# Side-chain swaps in a nanobody against a Moraxella HMA domain

The target is an HMA domain-containing protein from Moraxella.

Target sequence: MSVKTLVFGIDGMTCNACVNGVTKAIMAVDGVVSCEVSLDDALATVGFDDELTNELALKQAVADAGYEVD

Starting nanobody, numbered sequentially along the chain: QVKLQESGGGLVQPGGSLRLSCASSVPGISFYFEGWYRQAPGKQRELVAGIYRGGTTTYADSVKGRFTISRDDAKNTVFLQMNSLTTEDTAVYYCNAVEFDDDSVDFYWGQGTQVTVSS

Here is the predicted structure of the unmutated complex.
């Protein structure tokens, strides 16, 4: 795998439950190898195998879970 | 409580093989992800191989073609078959598993098993 790092913004996270929801949505995508979600920075930092997934799929997973992706 | 126990590490000569095992203490649990990480002295821990719930696998480029991850659900055990070992594979190898709870993502780690490749 070539591990790529994606950092993107997430609107509407106001508590740790939202952080966990975003983390679950991202980690549910095959190919995700690491995920750190910062409530204070309103950012997700995702490590992933670019042979299995991509930026669009990761952002879509967060959107499908009900969170607004910037 | 989920506990992960690694076994199968040891000393091996270059070109040799080892098989690591990671047993879960909770039968029937379906982890979302199970993986092997390694950490050599002075280096950051890196993902070596992983297997997702659906059976999809991922491998670090440095181990592709040499290492194979597999899961035996009946034994609640994940294996890492390591062939054609080199001194660059020397590290402590850690088993990892990820489970989703209603309100959390839970990460579980074993205590690690030493693999030493030396002539």
């Amino acid at each position: 795998m070539s591990v790529k790092t994606l950092v993107f913004g997430i609107d509407g996270m106001t508590c740790n439950a939202c952080v966990n929801g975003v983390t679950k949505a991202i980690m549910a995508v095959d190919g995700v190898v690491s995920c750190e979600v910062s409530l204070d920075d309103a950012l997700a930092t995702v490590g992933f195998d670019d042979e299995l997934t991509n930026e669009l799929a990761l952002k879509q997973a967060v959107a499908d879970a009900g969170y607004e992706v910037d | 409580q989920v506990k992960l126990q690694e076994s199968g590490g040891g000393l091996v000569q270059p070109g040799g093989s080892l098989r690591l095992s990671c047993a879960s203490s909770v039968p029937g649990i379906s982890f979302y992800f199970e993986g092997w990480y390694r950490q050599a002295p002075g280096k950051q821990r890196e993902l070596v191989a992983g297997i997702y719930r659906g059976g999809t696998t991922t491998y670090a480029d440095s181990v592709k073609g040499r290492f194979t991850i597999s899961r035996d659900d009946a034994k609640n055990t994940v294996f890492l078959q390591m062939n054609s070992l080199t001194t660059e594979d020397t590290a402590v190898y850690y088993c990892n598993a990820v489970e989703f709870d209603d309100d959390s993502v839970d990460f579980y780690w074993g205590q690690g098993t030493q693999v030493t490749v030396s002539s």

Nothing here is measured: all structures and binding effects are computational predictions.

## Round 1: Y52->D

The binder's Y52, in CDR2, rests against target D30 and G31 and hydrogen-bonds to the backbone of G31 and V32. Does Y52->D improve complementarity with the target?

No, predicted binding worsens sharply, and the nanobody cannot be placed reliably. Aspartate is probably too short to replace the ring's contacts, and it may repel target D30.

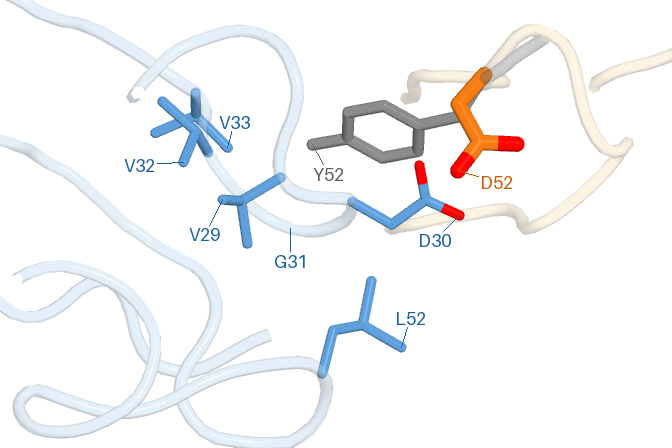
Y52->D laid onto the earlier pose near target D30, G31 and V32, with the old side chain gray, the new one orange and target residues blue. Throughout, dashed lines are the polar contacts of just the one model drawn; only those that persist from model to model count as bonds in the text.

## Round 2: T58->W

T58, in the binder's CDR2, touches target M1 and hydrogen-bonds to target D49. Should T58->W go into affinity maturation?

No; it is predicted to undermine binding. No dependable pose emerges, perhaps because tryptophan is too bulky for the space beside M1.

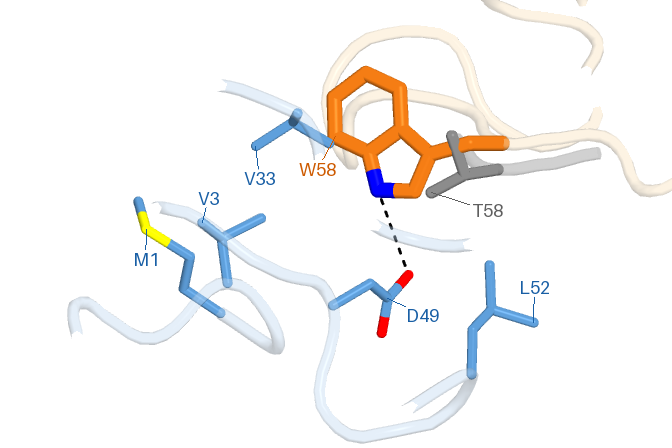
T58->W beside target M1 and D49.

## Round 3: V105->Q

The binder's V105, in CDR3, lies against T23 and K24 on a target helix. Would the V105->Q variant lose grip?

Yes, its modelled grip loosens, and its placement becomes uncertain. Compact valine may suit the nonpolar parts of those side chains better than a flexible amide does.

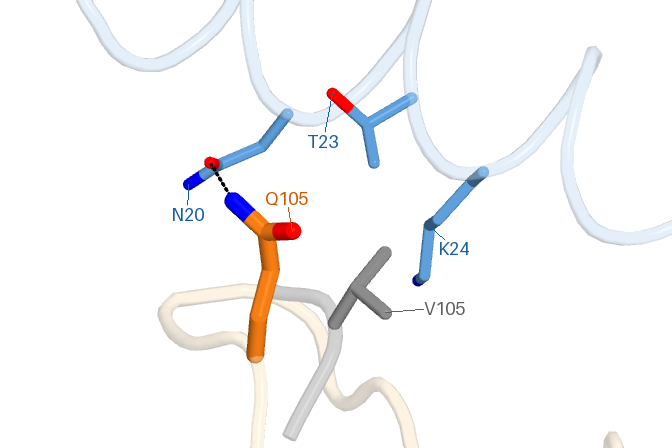
V105->Q beside target N20, T23 and K24.

## Round 4: Y32->Q

In CDR1, the binder's Y32 leans on target A28 at the end of that helix. Does Y32->Q make a better match?

Yes, predicted binding improves greatly. Q32 hydrogen-bonds to the backbone of target M27, plausibly satisfying a carbonyl left exposed where the helix ends. This variant becomes the running best.

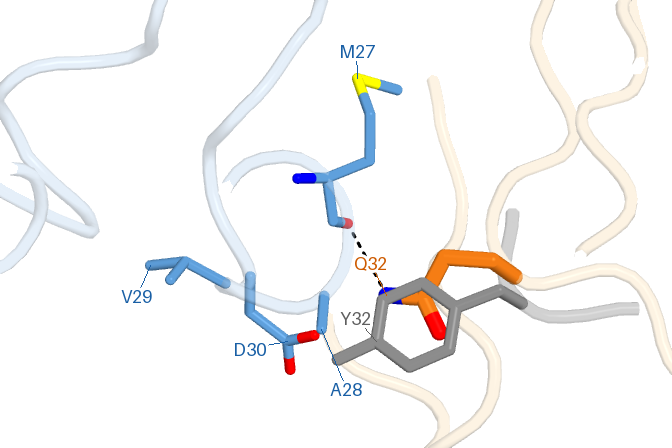
Y32->Q beside target M27 and A28.

## Round 5: Y52->E

In the running best, Y52 covers target D30, G31 and V32, bonding to the backbone of the latter two. Does Y52->E belong in affinity maturation?

No; it is expected to weaken binding severely. Without a reliable pose the reason is uncertain, but glutamate removes the ring and would bring negative charge toward target D30.

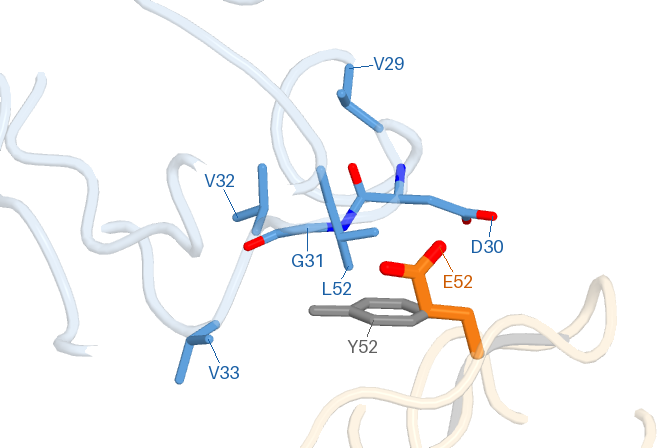
Y52->E laid onto the earlier pose near target D30, G31 and V32.

## Round 6: G54->S

The binder's G54, in CDR2, makes no lasting contact with the target. Would G54->S loosen the nanobody's grip?

No, the predicted grip tightens. S54 hydrogen-bonds to target D30, so a small hydroxyl seems to reach the carboxylate without crowding the loop. The swap joins Y32->Q in the running best.

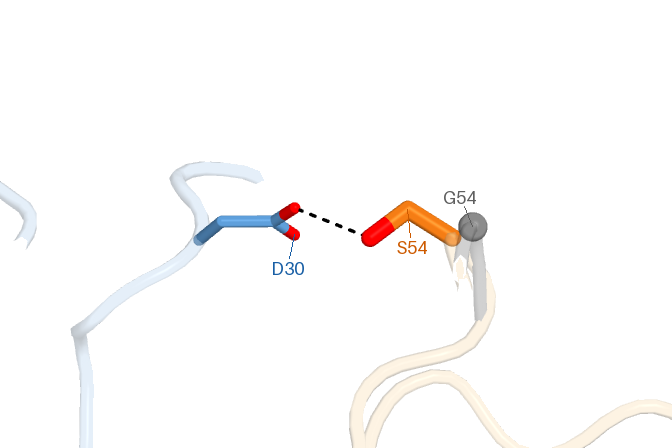
G54->S beside target D30.

## Round 7: Q32->R

The binder's Q32 bonds to the backbone of target M27. Does Q32->R improve complementarity?

No, computed binding is far worse. R32 touches target A28, bonds to its backbone and forms a salt bridge with target D30, but the M27 bond is gone. The new contacts may not repay that loss and the cost of immobilizing a long, charged side chain.

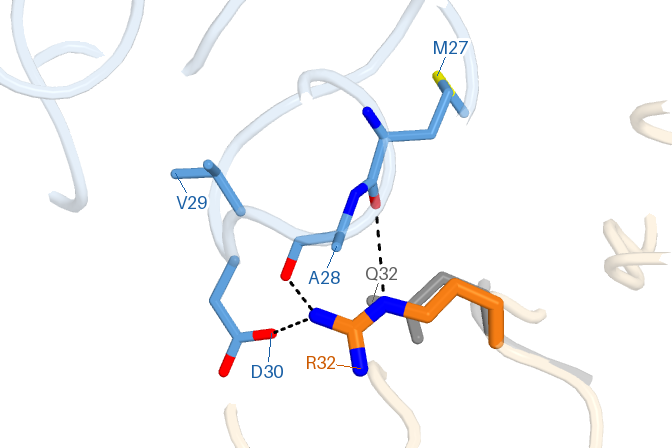
Q32->R beside target M27, A28 and D30.

## Round 8: S54->N

The binder's S54 donates a hydrogen bond to target D30. Should S54->N be taken forward?

No; predicted binding falls steeply. N54 still bonds to D30, but the binder's T56 loses its own bond to that residue. The larger amide probably disturbs an arrangement in which two hydroxyls share a carboxylate.

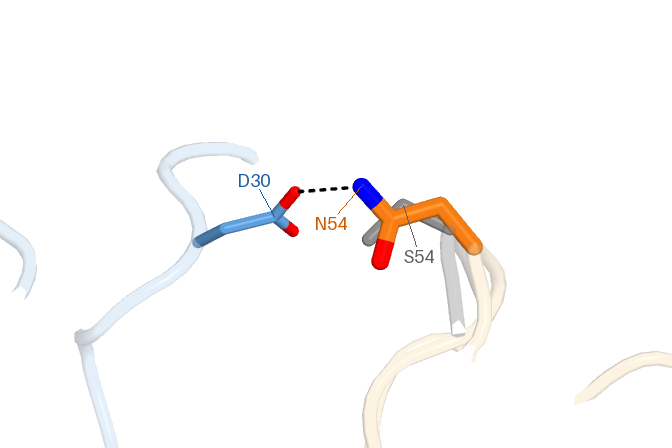
S54->N beside target D30.

## Round 9: Q32->F

Q32->F replaces the binder amide that bonds to target M27 with an aromatic ring. Would this variant lose grip?

Yes, its modelled grip loosens greatly. F32 rests on target A28, as the original tyrosine did. Packing there appears to be a poor substitute for the backbone hydrogen bond.

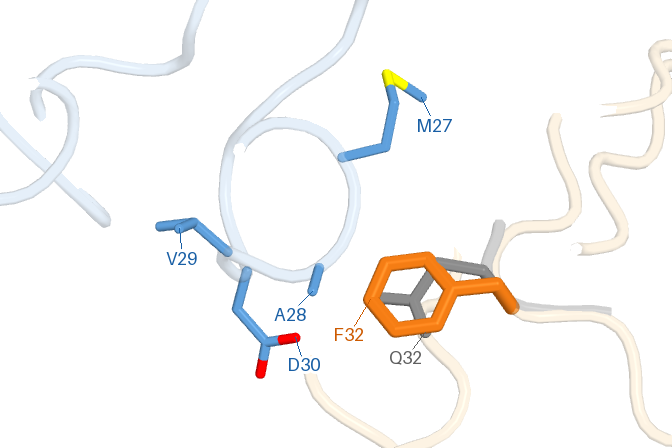
Q32->F beside target M27 and A28.

## Round 10: S54->A

S54->A removes the hydroxyl through which the binder's S54 bonds to target D30. Does it improve the fit?

No, predicted binding worsens. A54 only grazes D30, and binder T56 loses its bond to D30, although binder Q32 gains one. Serine's advantage thus seems to lie in its hydroxyl as well as its small size.

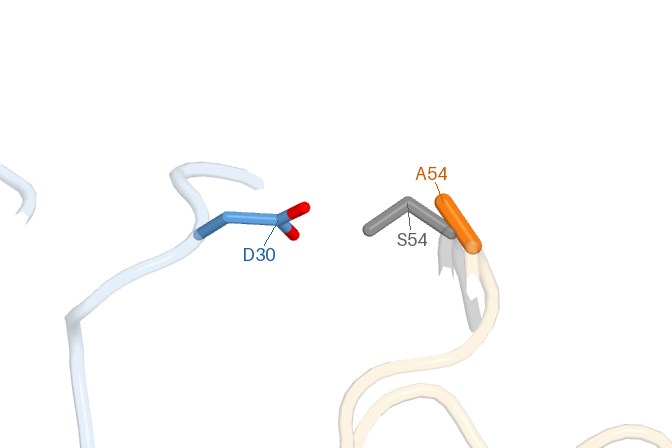
S54->A beside target D30.

## Round 11: Y52->I

The binder's Y52 both packs against and hydrogen-bonds to the target loop from D30 to V32. Should Y52->I go into affinity maturation?

No; it is predicted to undermine binding badly, and no trustworthy pose results. Isoleucine is uncharged, which suggests that losing tyrosine's flat ring and hydroxyl is costly even without repulsion.

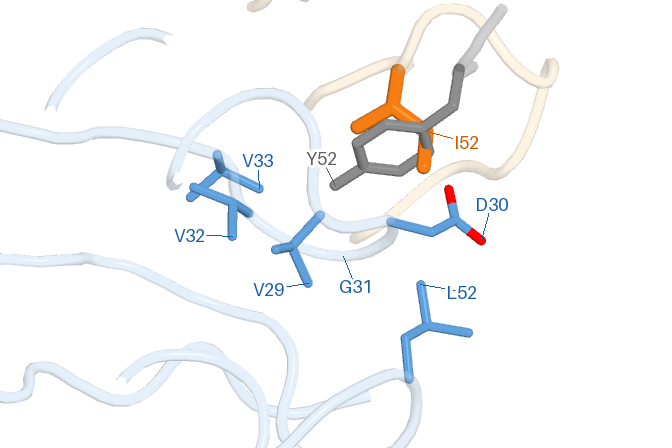
Y52->I laid onto the earlier pose near target D30, G31 and V32.

## Round 12: Y59->I

Y59, in the binder's CDR2, shares a backbone-to-backbone hydrogen bond with target M1. Would the Y59->I variant lose its hold?

No, the computed hold stays about the same. I59 keeps the bond, which involves no side-chain atoms and probably explains the tolerance. The running best retains Y59.

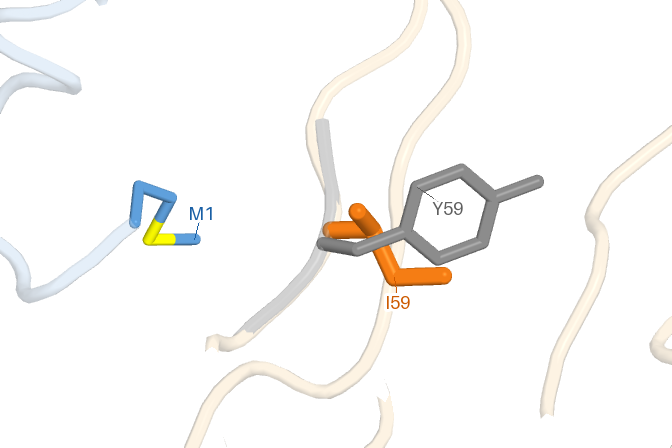
Y59->I beside target M1.

## Round 13: D102->S

In the running best, D102 of CDR3 only brushes target K24. Does D102->S improve complementarity?

No, predicted binding is essentially unchanged. S102 is just as marginal, suggesting that aspartate gains little from the nearby positive charge. D102 stays.

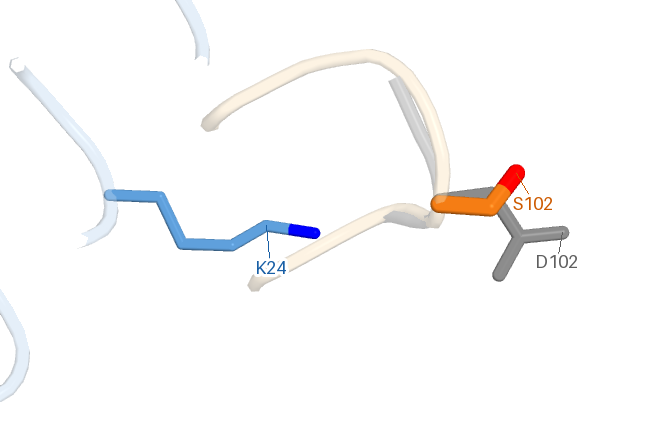
D102->S beside target K24.

## Round 14: F100->W

The binder's F100, in CDR3, sits on K24, M27 and A28 of the target helix. Is F100->W worth carrying forward?

No; modelled binding is much weaker. W100 touches the same residues, and the binder's framework Y37 even regains a bond to the backbone of target V33. These contacts do not explain the loss, though the larger ring may fit less comfortably.

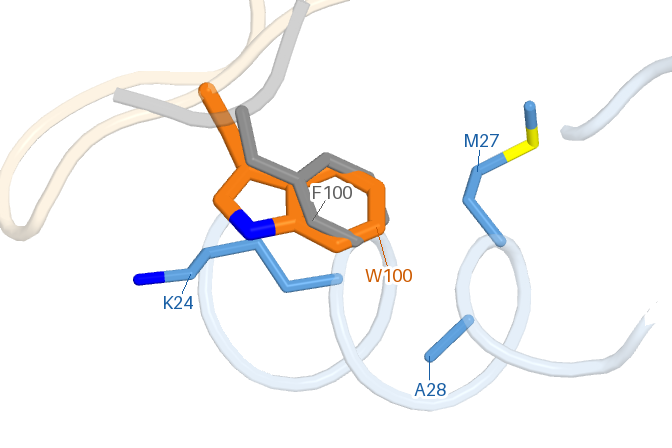
F100->W beside target K24, M27 and A28.

## Round 15: T58->I

The binder's T58 meets target M1 and hydrogen-bonds to target D49. Would T58->I cost the nanobody grip?

No, its predicted grip tightens, and the swap enters the running best. I58 still touches M1 but gives up the D49 bond. Elsewhere, binder Y52 loses its packing against target V32, and binder D61 is no longer close to the like-charged target E51. A modestly sized hydrophobic side chain may suit methionine better, and reduced repulsion may also help.

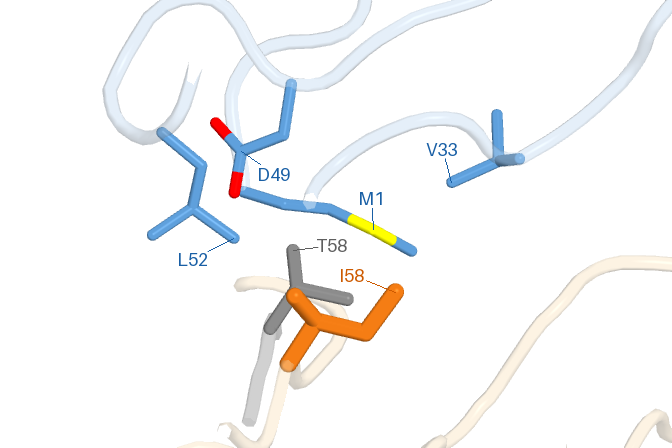
T58->I beside target M1 and D49.

## Round 16: Y52->H

The binder's Y52 now rests on target D30 and G31, still bonding to the backbone of G31 and V32. Does Y52->H make a better match?

No, computed binding drops sharply. H52 touches all three residues but keeps only the G31 bond. Binder F33 gains contact with target V33, and binder I58 with target G31 and L52, while binder F107 leaves target M27. The shorter ring probably cannot bridge both backbone sites, and the interface may shift as a result.

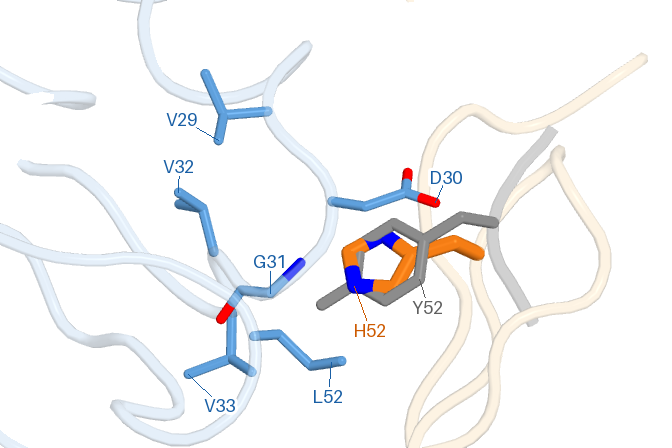
Y52->H beside target D30, G31 and V32.

## Round 17: F100->Q

The ring of the binder's F100 spans target K24, M27 and A28. Should F100->Q go into affinity maturation?

No; it is expected to weaken binding greatly. Q100 touches K24 and bonds to its backbone, but leaves M27 and A28, and binder T56 loses its bond to target D30. A polar contact apparently cannot replace the ring's broad nonpolar packing.

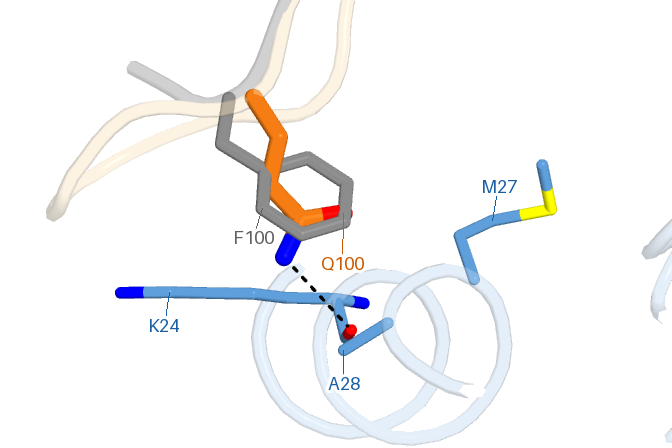
F100->Q beside target K24, M27 and A28.

## The final design: Y32->Q/G54->S/T58->I

The best design overall carries Y32->Q/G54->S/T58->I. It is predicted to bind far better than the starting nanobody, with a confidently modelled interface.

Final sequence: QVKLQESGGGLVQPGGSLRLSCASSVPGISFQFEGWYRQAPGKQRELVAGIYRSGTTIYADSVKGRFTISRDDAKNTVFLQMNSLTTEDTAVYYCNAVEFDDDSVDFYWGQGTQVTVSS

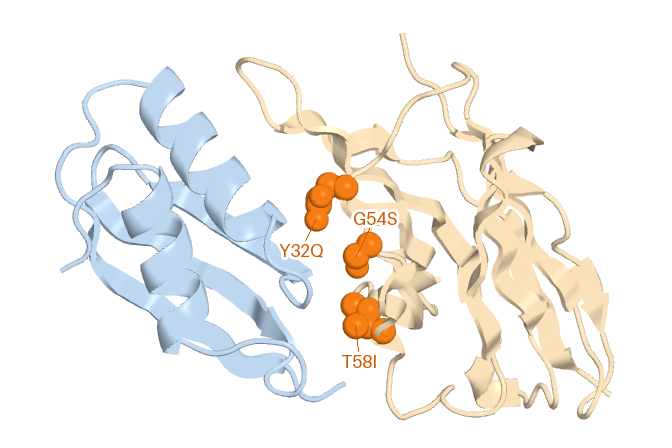
The final complex, with the target pale blue, the binder pale orange and the side chains from Y32->Q/G54->S/T58->I as orange spheres.

## What this target wants from a binder

Along the target helix, the predictions favor nonpolar packing from binder F100 and V105, alongside V98 and F107, which touch target M27 but are untested. Position 100 prefers phenylalanine to a larger ring or an amide. At the helix end, binder position 32 does best with glutamine reaching the M27 backbone.

At the target loop from D30 to V32, the predictions favor tyrosine at binder position 52 over every replacement tried, and a small hydroxyl at 54 that shares target D30 with binder T56. Beside target M1, binder position 58 prefers a medium-sized hydrophobic residue. Binder positions 59 and 102 each tolerate the swap tried.

The models argue against acidic, aliphatic or shorter aromatic residues at binder position 52, tryptophan at 58 or 100, glutamine at 100 or 105, rings or arginine at 32, and swaps at 54 that disturb the shared bonding to target D30.